# Designing a minibinder against Csm2

Csm2 is a small subunit of bacterial type III CRISPR interference complexes. The site considered here is mostly helical and mixes charged side chains with tyrosines and small residues. The binder has three helices and 65 residues.

Target sequence: MNQSGKKEYYSSGGRGGHGYKQGSGMGAQDREDSWSRRRGEELKDLSKIDAAKIVEISDDVGKRLKEADLKINQIRRFLDEVRQIESDLKRGRFNPDRIILLRPKLAYAVGRQPKVKDLMNVLDPALQSGAKSEENFNKLLRLIEGIVAYHRYYGGSN

Starting binder: SEELALAKANARMFERFLGHPERFTESEREYYRRAVAVYRRELKRGRITPEAKRELIRLAREASR

Predicted structure:
Amino acid sequence: MNQSGKKEYYSSGGRGGHGYKQGSGMGAQDREDSWSRRRGEELKDLSKIDAAKIVEISDDVGKRLKEADLKINQIRRFLDEVRQIESDLKRGRFNPDRIILLRPKLAYAVGRQPKVKDLMNVLDPALQSGAKSEENFNKLLRLIEGIVAYHRYYGGSN
Amino acid sequence: SEELALAKANARMFERFLGHPERFTESEREYYRRAVAVYRRELKRGRITPEAKRELIRLAREASR
Repeated sequence: MNQSGKKEYYSSGGRGGHGYKQGSGMGAQDREDSWSRRRGEELKDLSKIDAAKIVEISDDVGKRLKEADLKINQIRRFLDEVRQIESDLKRGRFNPDRIILLRPKLAYAVGRQPKVKDLMNVLDPALQSGAKSEENFNKLLRLIEGIVAYHRYYGGSN
Repeated sequence: SEELALAKANARMFERFLGHPERFTESEREYYRRAVAVYRRELKRGRITPEAKRELIRLAREASR
């Protein structure tokens, strides 16, 4: 684990601090992004992530995205793309560029629906790492499958 | 191997879901039961065959229509 002591510096010690003095918001923004950016940081190198960690992250991400009211189909469309790449892999055609090209699709989806931003923060590092080898790609696929599955487990729908 | 560890983790996940049947439709429960059967069969054999992977993909797509 990277222990760079201030990875989520607590500058905002007061959420209390917040909607009310306002017009001039503060450290709350750093904290709004921190869970999905932290999970994304953990996924920067899938070769260092075991199955238990994939499950843990997918459980947490699925729950949080459902709580944020991101609809399951917003996640499932990326799963469908990754499954098509897996199908091509089995025909001897592992093309990492197809994985990398999902990154701008995520960014475009955020532009249309800001609720997708946390999904992008998690998946963008995982897509980059998943493109580096077939082993990493298999972990990427399991991660996205788990996110969809746990989103549904926590009550998610279309 | 890592592939087997991922398969075991997925089997355990779906078994957990089957412990909460009220959260799911019958179609979803049937998918989880079939997927667990495939994973556990392959885990006993010590490998995940390409045919099993294709079967798992087909089952998932049928369930999510």

All structures and binding outcomes here are computed, and none comes from an assay. Each candidate adds mutations to the baseline, the best design so far, and is compared with it.

## I to V at position 57, A to G at position 60

What follows from shortening two side chains in helix 3?

Prediction: The modelled interaction gets stronger, and both mutations enter the baseline. I57 only grazed target E86 and K90, whereas V57 rests against both and S87, perhaps because a smaller group seats better. Position 60 still just brushes target R83.

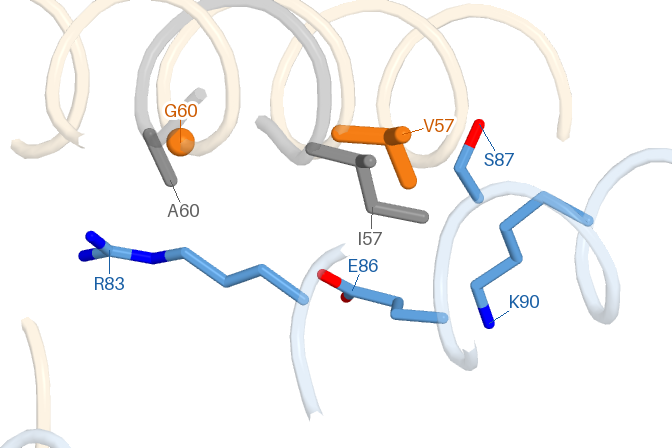
I to V at position 57 and A to G at position 60 near target R83, E86, S87 and K90, with old side chains gray, new ones orange and target residues blue. Here and below, any dashes link polar atoms that lie close in one sampled model; the text counts only contacts that most of the models share.

## F to L at position 17, Y to D at position 31

How does the binder fare without these rings in helices 1 and 2?

Prediction: It falls far behind, with no reliable docking. F17 lay against target A149, Y150 and Y153, and Y31 hydrogen-bonded to target E145. Leucine offers less flat surface, and aspartate may repel E145.

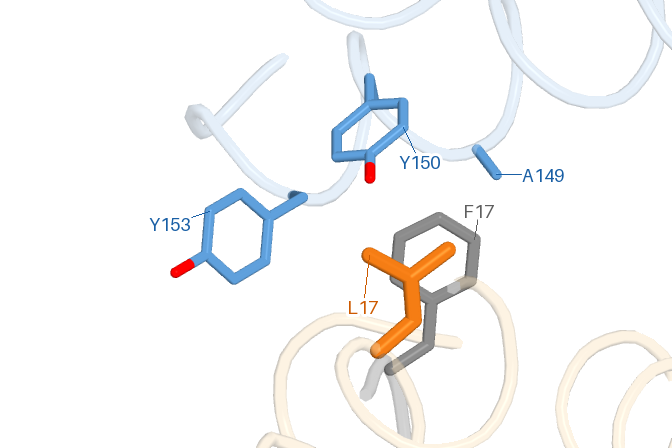
F to L at position 17 with target A149, Y150 and Y153.

## E to Q at position 2, F to Y at position 24, R to L at position 61

What comes of removing two charges and adding a hydroxyl in the loop?

Prediction: The modelled interaction gets much weaker. Q2 touches target K139 but loses the salt bridge, while binder E28 loses its bridge to target R76. These losses may outweigh L61 resting on target R83 and ending a like-charge pairing with R91. Y24 keeps phenylalanine's partners.

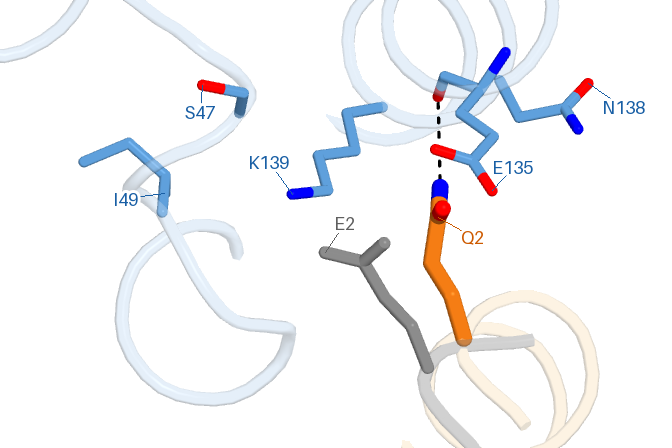
E to Q at position 2 with target E135, N138 and K139.

## L to A at position 6, E to Y at position 28

What if helix 1 loses bulk and helix 2 gains it?

Prediction: The pair is predicted to be strongly deleterious, and the pose shifts. L6 reached target A51 and K139; A6 touches only R142. Y28 hydrogen-bonds to target R152 but, being uncharged, forfeits the salt bridges to R76 and R152.

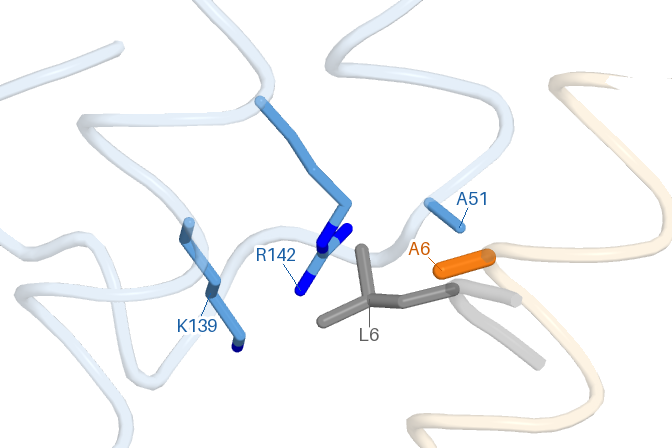
L to A at position 6 with target A51, K139 and R142.

## L to V at position 6, R to F at position 16, Y to E at position 31

How do these mutations in helices 1 and 2 compare with the baseline?

Prediction: They come out far behind, without a dependable pose. Phenylalanine cannot reproduce R16's salt bridge to target D59 or its hydrogen bonds to Y150 and Y153. Valine shortens position 6, and E31 may repel target E145.

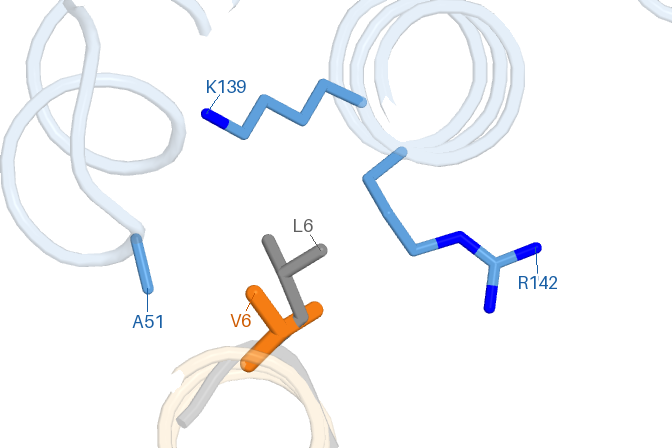
L to V at position 6, overlaid on the baseline pose, with target A51, K139 and R142.

## F to K at position 14, F to M at position 24

What happens when flexible chains replace rings in helix 1 and the loop?

Prediction: Modelled binding weakens sharply, and the placement becomes uncertain. F14 rested on target E145, and F24 on R152 and Y153. Lysine could in principle pair with E145, but flat surfaces may matter more here.

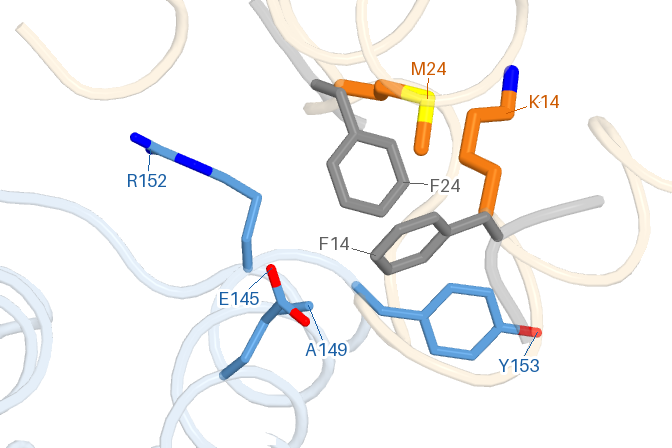
F to K at position 14 and F to M at position 24, overlaid on the baseline pose, with target E145, A149, R152 and Y153.

## L to Q at position 6, E to F at position 28, A to V at position 63

What is the effect of one polar and two hydrophobic replacements?

Prediction: The candidate ranks far lower, in a shifted pose. Q6 keeps target A51 but trades K139 for R142. F28 leans on target R152 with both salt bridges gone, a plausible cost. Position 63 has no consistent partner before or after.

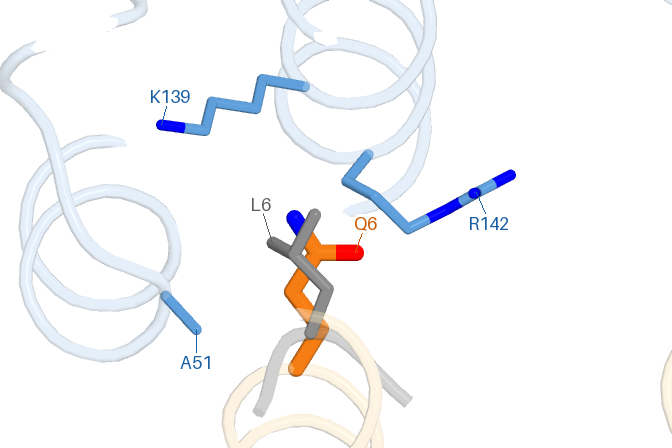
L to Q at position 6 with target A51, K139 and R142.

## L to V at position 6, V to L at position 57

What does exchanging leucine and valine between helices 1 and 3 do?

Prediction: The modelled interaction becomes far weaker. V6 keeps target A51 but misses K139, and L57 keeps target E86 and K90 but misses S87. Side-chain shape seems to matter, though these small losses hardly explain so large a drop.

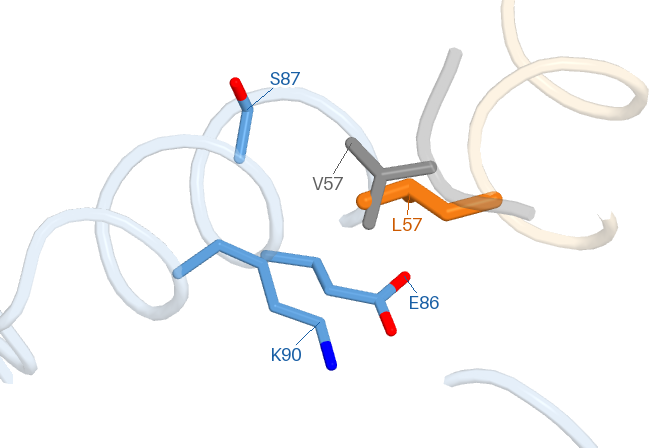
V to L at position 57 with target E86, S87 and K90.

## F to Q at position 24, Y to D at position 39

How do small polar groups perform in the loop and helix 2?

Prediction: The mutations are heavily deleterious, leaving no credible pose. Glutamine lacks the ring that met target R152 and Y153. Aspartate suits an arginine's charge, but may be too short to replace Y39's hydrogen bond to target R142.

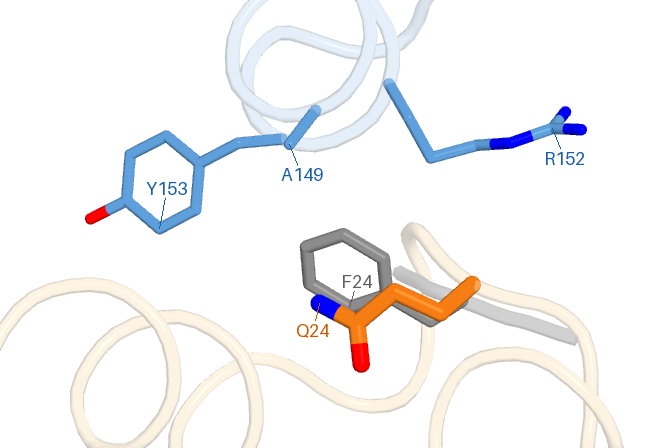
F to Q at position 24, overlaid on the baseline pose, with target A149, R152 and Y153.

## R to L at position 16, R to D at position 23, G to E at position 60

What results from making the binder more acidic?

Prediction: It comes out far behind, and its docking is unresolved. L16 cannot pair with target D59, and D23 probably cannot reach target Y153, whose backbone R23 hydrogen-bonded. E60 adds bulk near target R83, with an unknown share in the result.

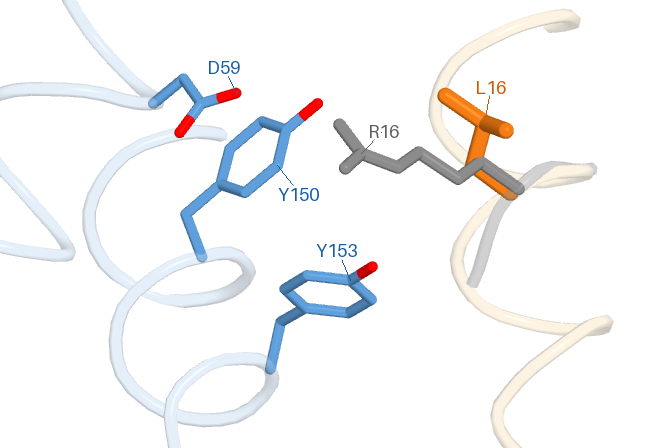
R to L at position 16, overlaid on the baseline pose, with target D59, Y150 and Y153.

## H to K at position 20, T to D at position 25

How does the loop respond to a pair of opposite charges?

Prediction: The pair is predicted to be beneficial and joins the baseline. K20 lies on target Y153, as histidine did. D25 skims target R152, where threonine had no steady partner, and may add electrostatic attraction. Binder M13, R23 and F24 gain contacts with target V55, G155 and A149, respectively, though some others lapse.

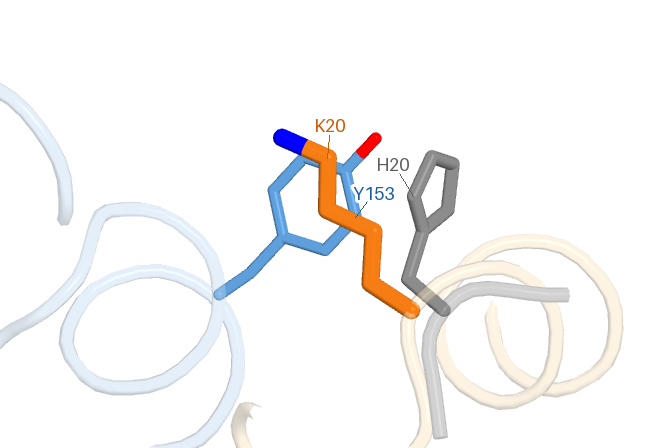
H to K at position 20 with target Y153.

## N to T at position 10, F to Y at position 14, K to E at position 53

What do two hydroxyls in helix 1 and a charge reversal in helix 3 bring?

Prediction: The modelled interaction strengthens, and all three are carried forward. Y14 still rests on target E145 and now hydrogen-bonds to it and R142. E53 forms a salt bridge with target K90, where lysine had no lasting contact. T10 touches target R142 as asparagine did. Both new polar links plausibly help, but neither is tested alone.

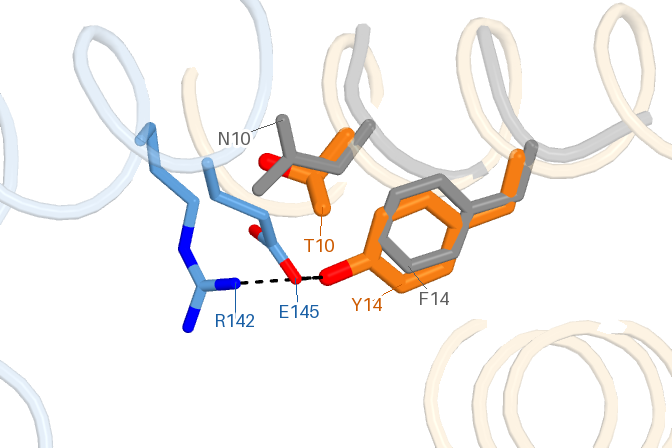
N to T at position 10 and F to Y at position 14 with target R142 and E145.

## F to G at position 24, R to H at position 65

What follows from mutating the loop and the binder's tail?

Prediction: The candidate trails by a wide margin, with no trustworthy pose. Glycine removes the ring that met target A149, R152 and Y153. R65 had no regular partner, so position 24 is the likelier cause.

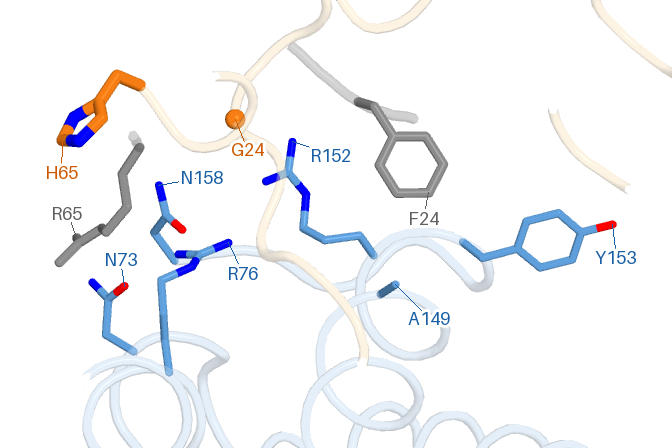
F to G at position 24 and R to H at position 65, overlaid on the baseline pose, with target N73, R76, A149, R152 and Y153.

## Y to K at position 14, K to T at position 20

How do lysine in helix 1 and threonine in the loop fare?

Prediction: Expected binding is much weaker, and no clear pose emerges. K14 gives up the ring and hydroxyl that engaged target E145 and R142, and may repel the latter. T20 may fall short of target Y153.

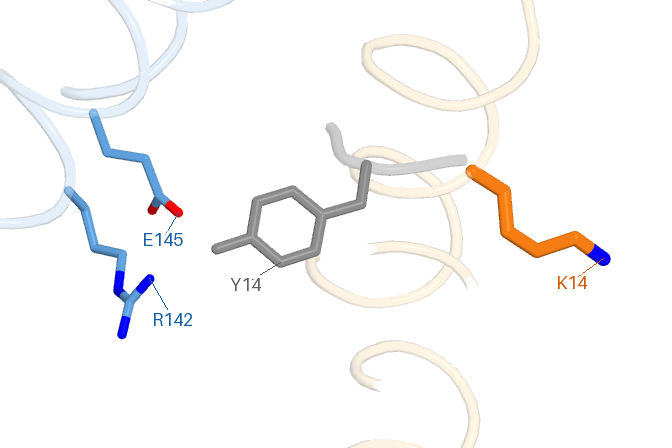
Y to K at position 14, overlaid on the baseline pose, with target R142 and E145.

## R to M at position 23, R to L at position 65

What if these loop and tail arginines turn hydrophobic?

Prediction: The pair is roughly neutral, so the baseline stays. M23 still lies on target Y153 but loses its G155 contact and hydrogen bonds to R152, Y153 and Y154. L65 newly grazes target L79 and R83. Those bonds seem dispensable, unless the tail compensates.

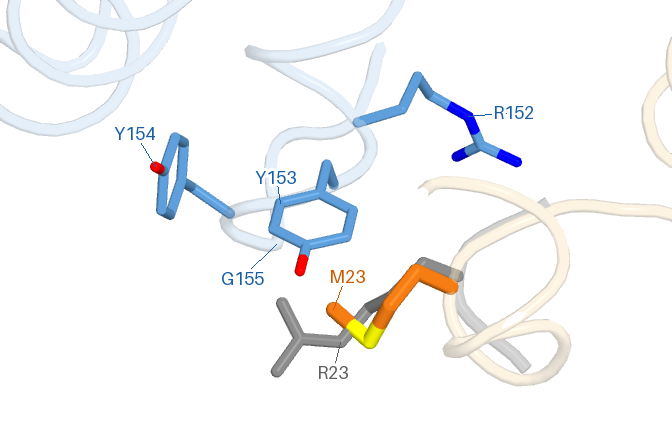
R to M at position 23 with target R152, Y153, Y154 and G155.

## M to F at position 13, K to Y at position 20, Y to K at position 31

What comes of adding two rings and removing another?

Prediction: The modelled interaction weakens greatly, without a settled pose. M13 fitted against target V55, G146 and Y150, where rigid phenylalanine may crowd. Y20 changes the group on target Y153, and K31 replaces the hydroxyl bonded to target E145. Any could be responsible.

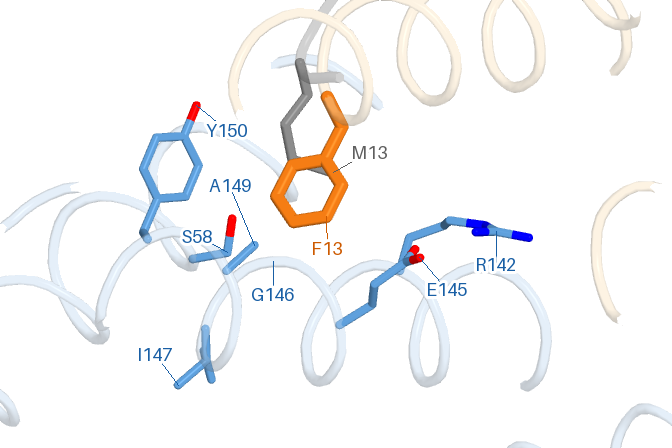
M to F at position 13, overlaid on the baseline pose, with target G146, A149 and Y150.

## The resulting design

The best design carries T10, Y14, K20, D25, E53, V57 and G60. It comes out far ahead of the start in the prediction, with a confidently modelled interface.

Final binder: SEELALAKATARMYERFLGKPERFDESEREYYRRAVAVYRRELKRGRITPEAERELVRLGREASR

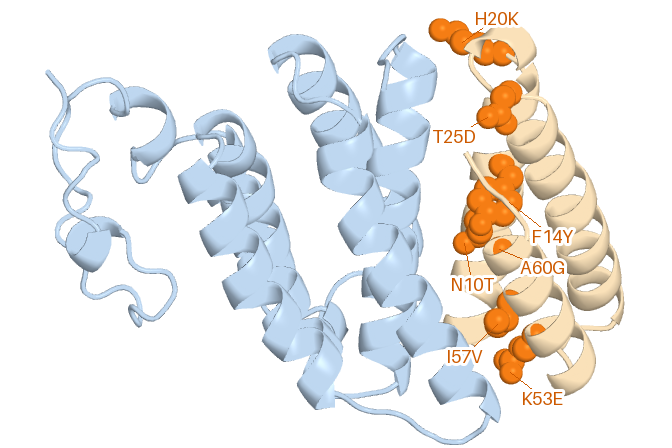
The final complex, with the target pale blue, the binder pale orange and side chains that differ from the start as orange spheres.

## What Csm2 wants from a binder

The predictions favor a nonpolar core: binder L6 against target A51 and K139, M13 against V55, G146 and Y150, and F17 and F24 around A149 and Y153. Compact V57 suits target E86, S87 and K90, and K20 lies along target Y153.

Around this core they favor tyrosines at binder positions 14, 31 and 39, hydrogen-bonding to target R142 or E145. Favored charge pairs join binder E2 to target K139, R16 to D59, E28 to R76 and R152, and E53 to K90, with binder D25 near R152.

They discourage replacing the interface rings with non-aromatic residues, shortening L6, enlarging V57, or removing the charges at positions 2, 16 and 28. Positions 23 and 65 appear more tolerant. Because mutations always came in groups, each single-position preference remains an inference.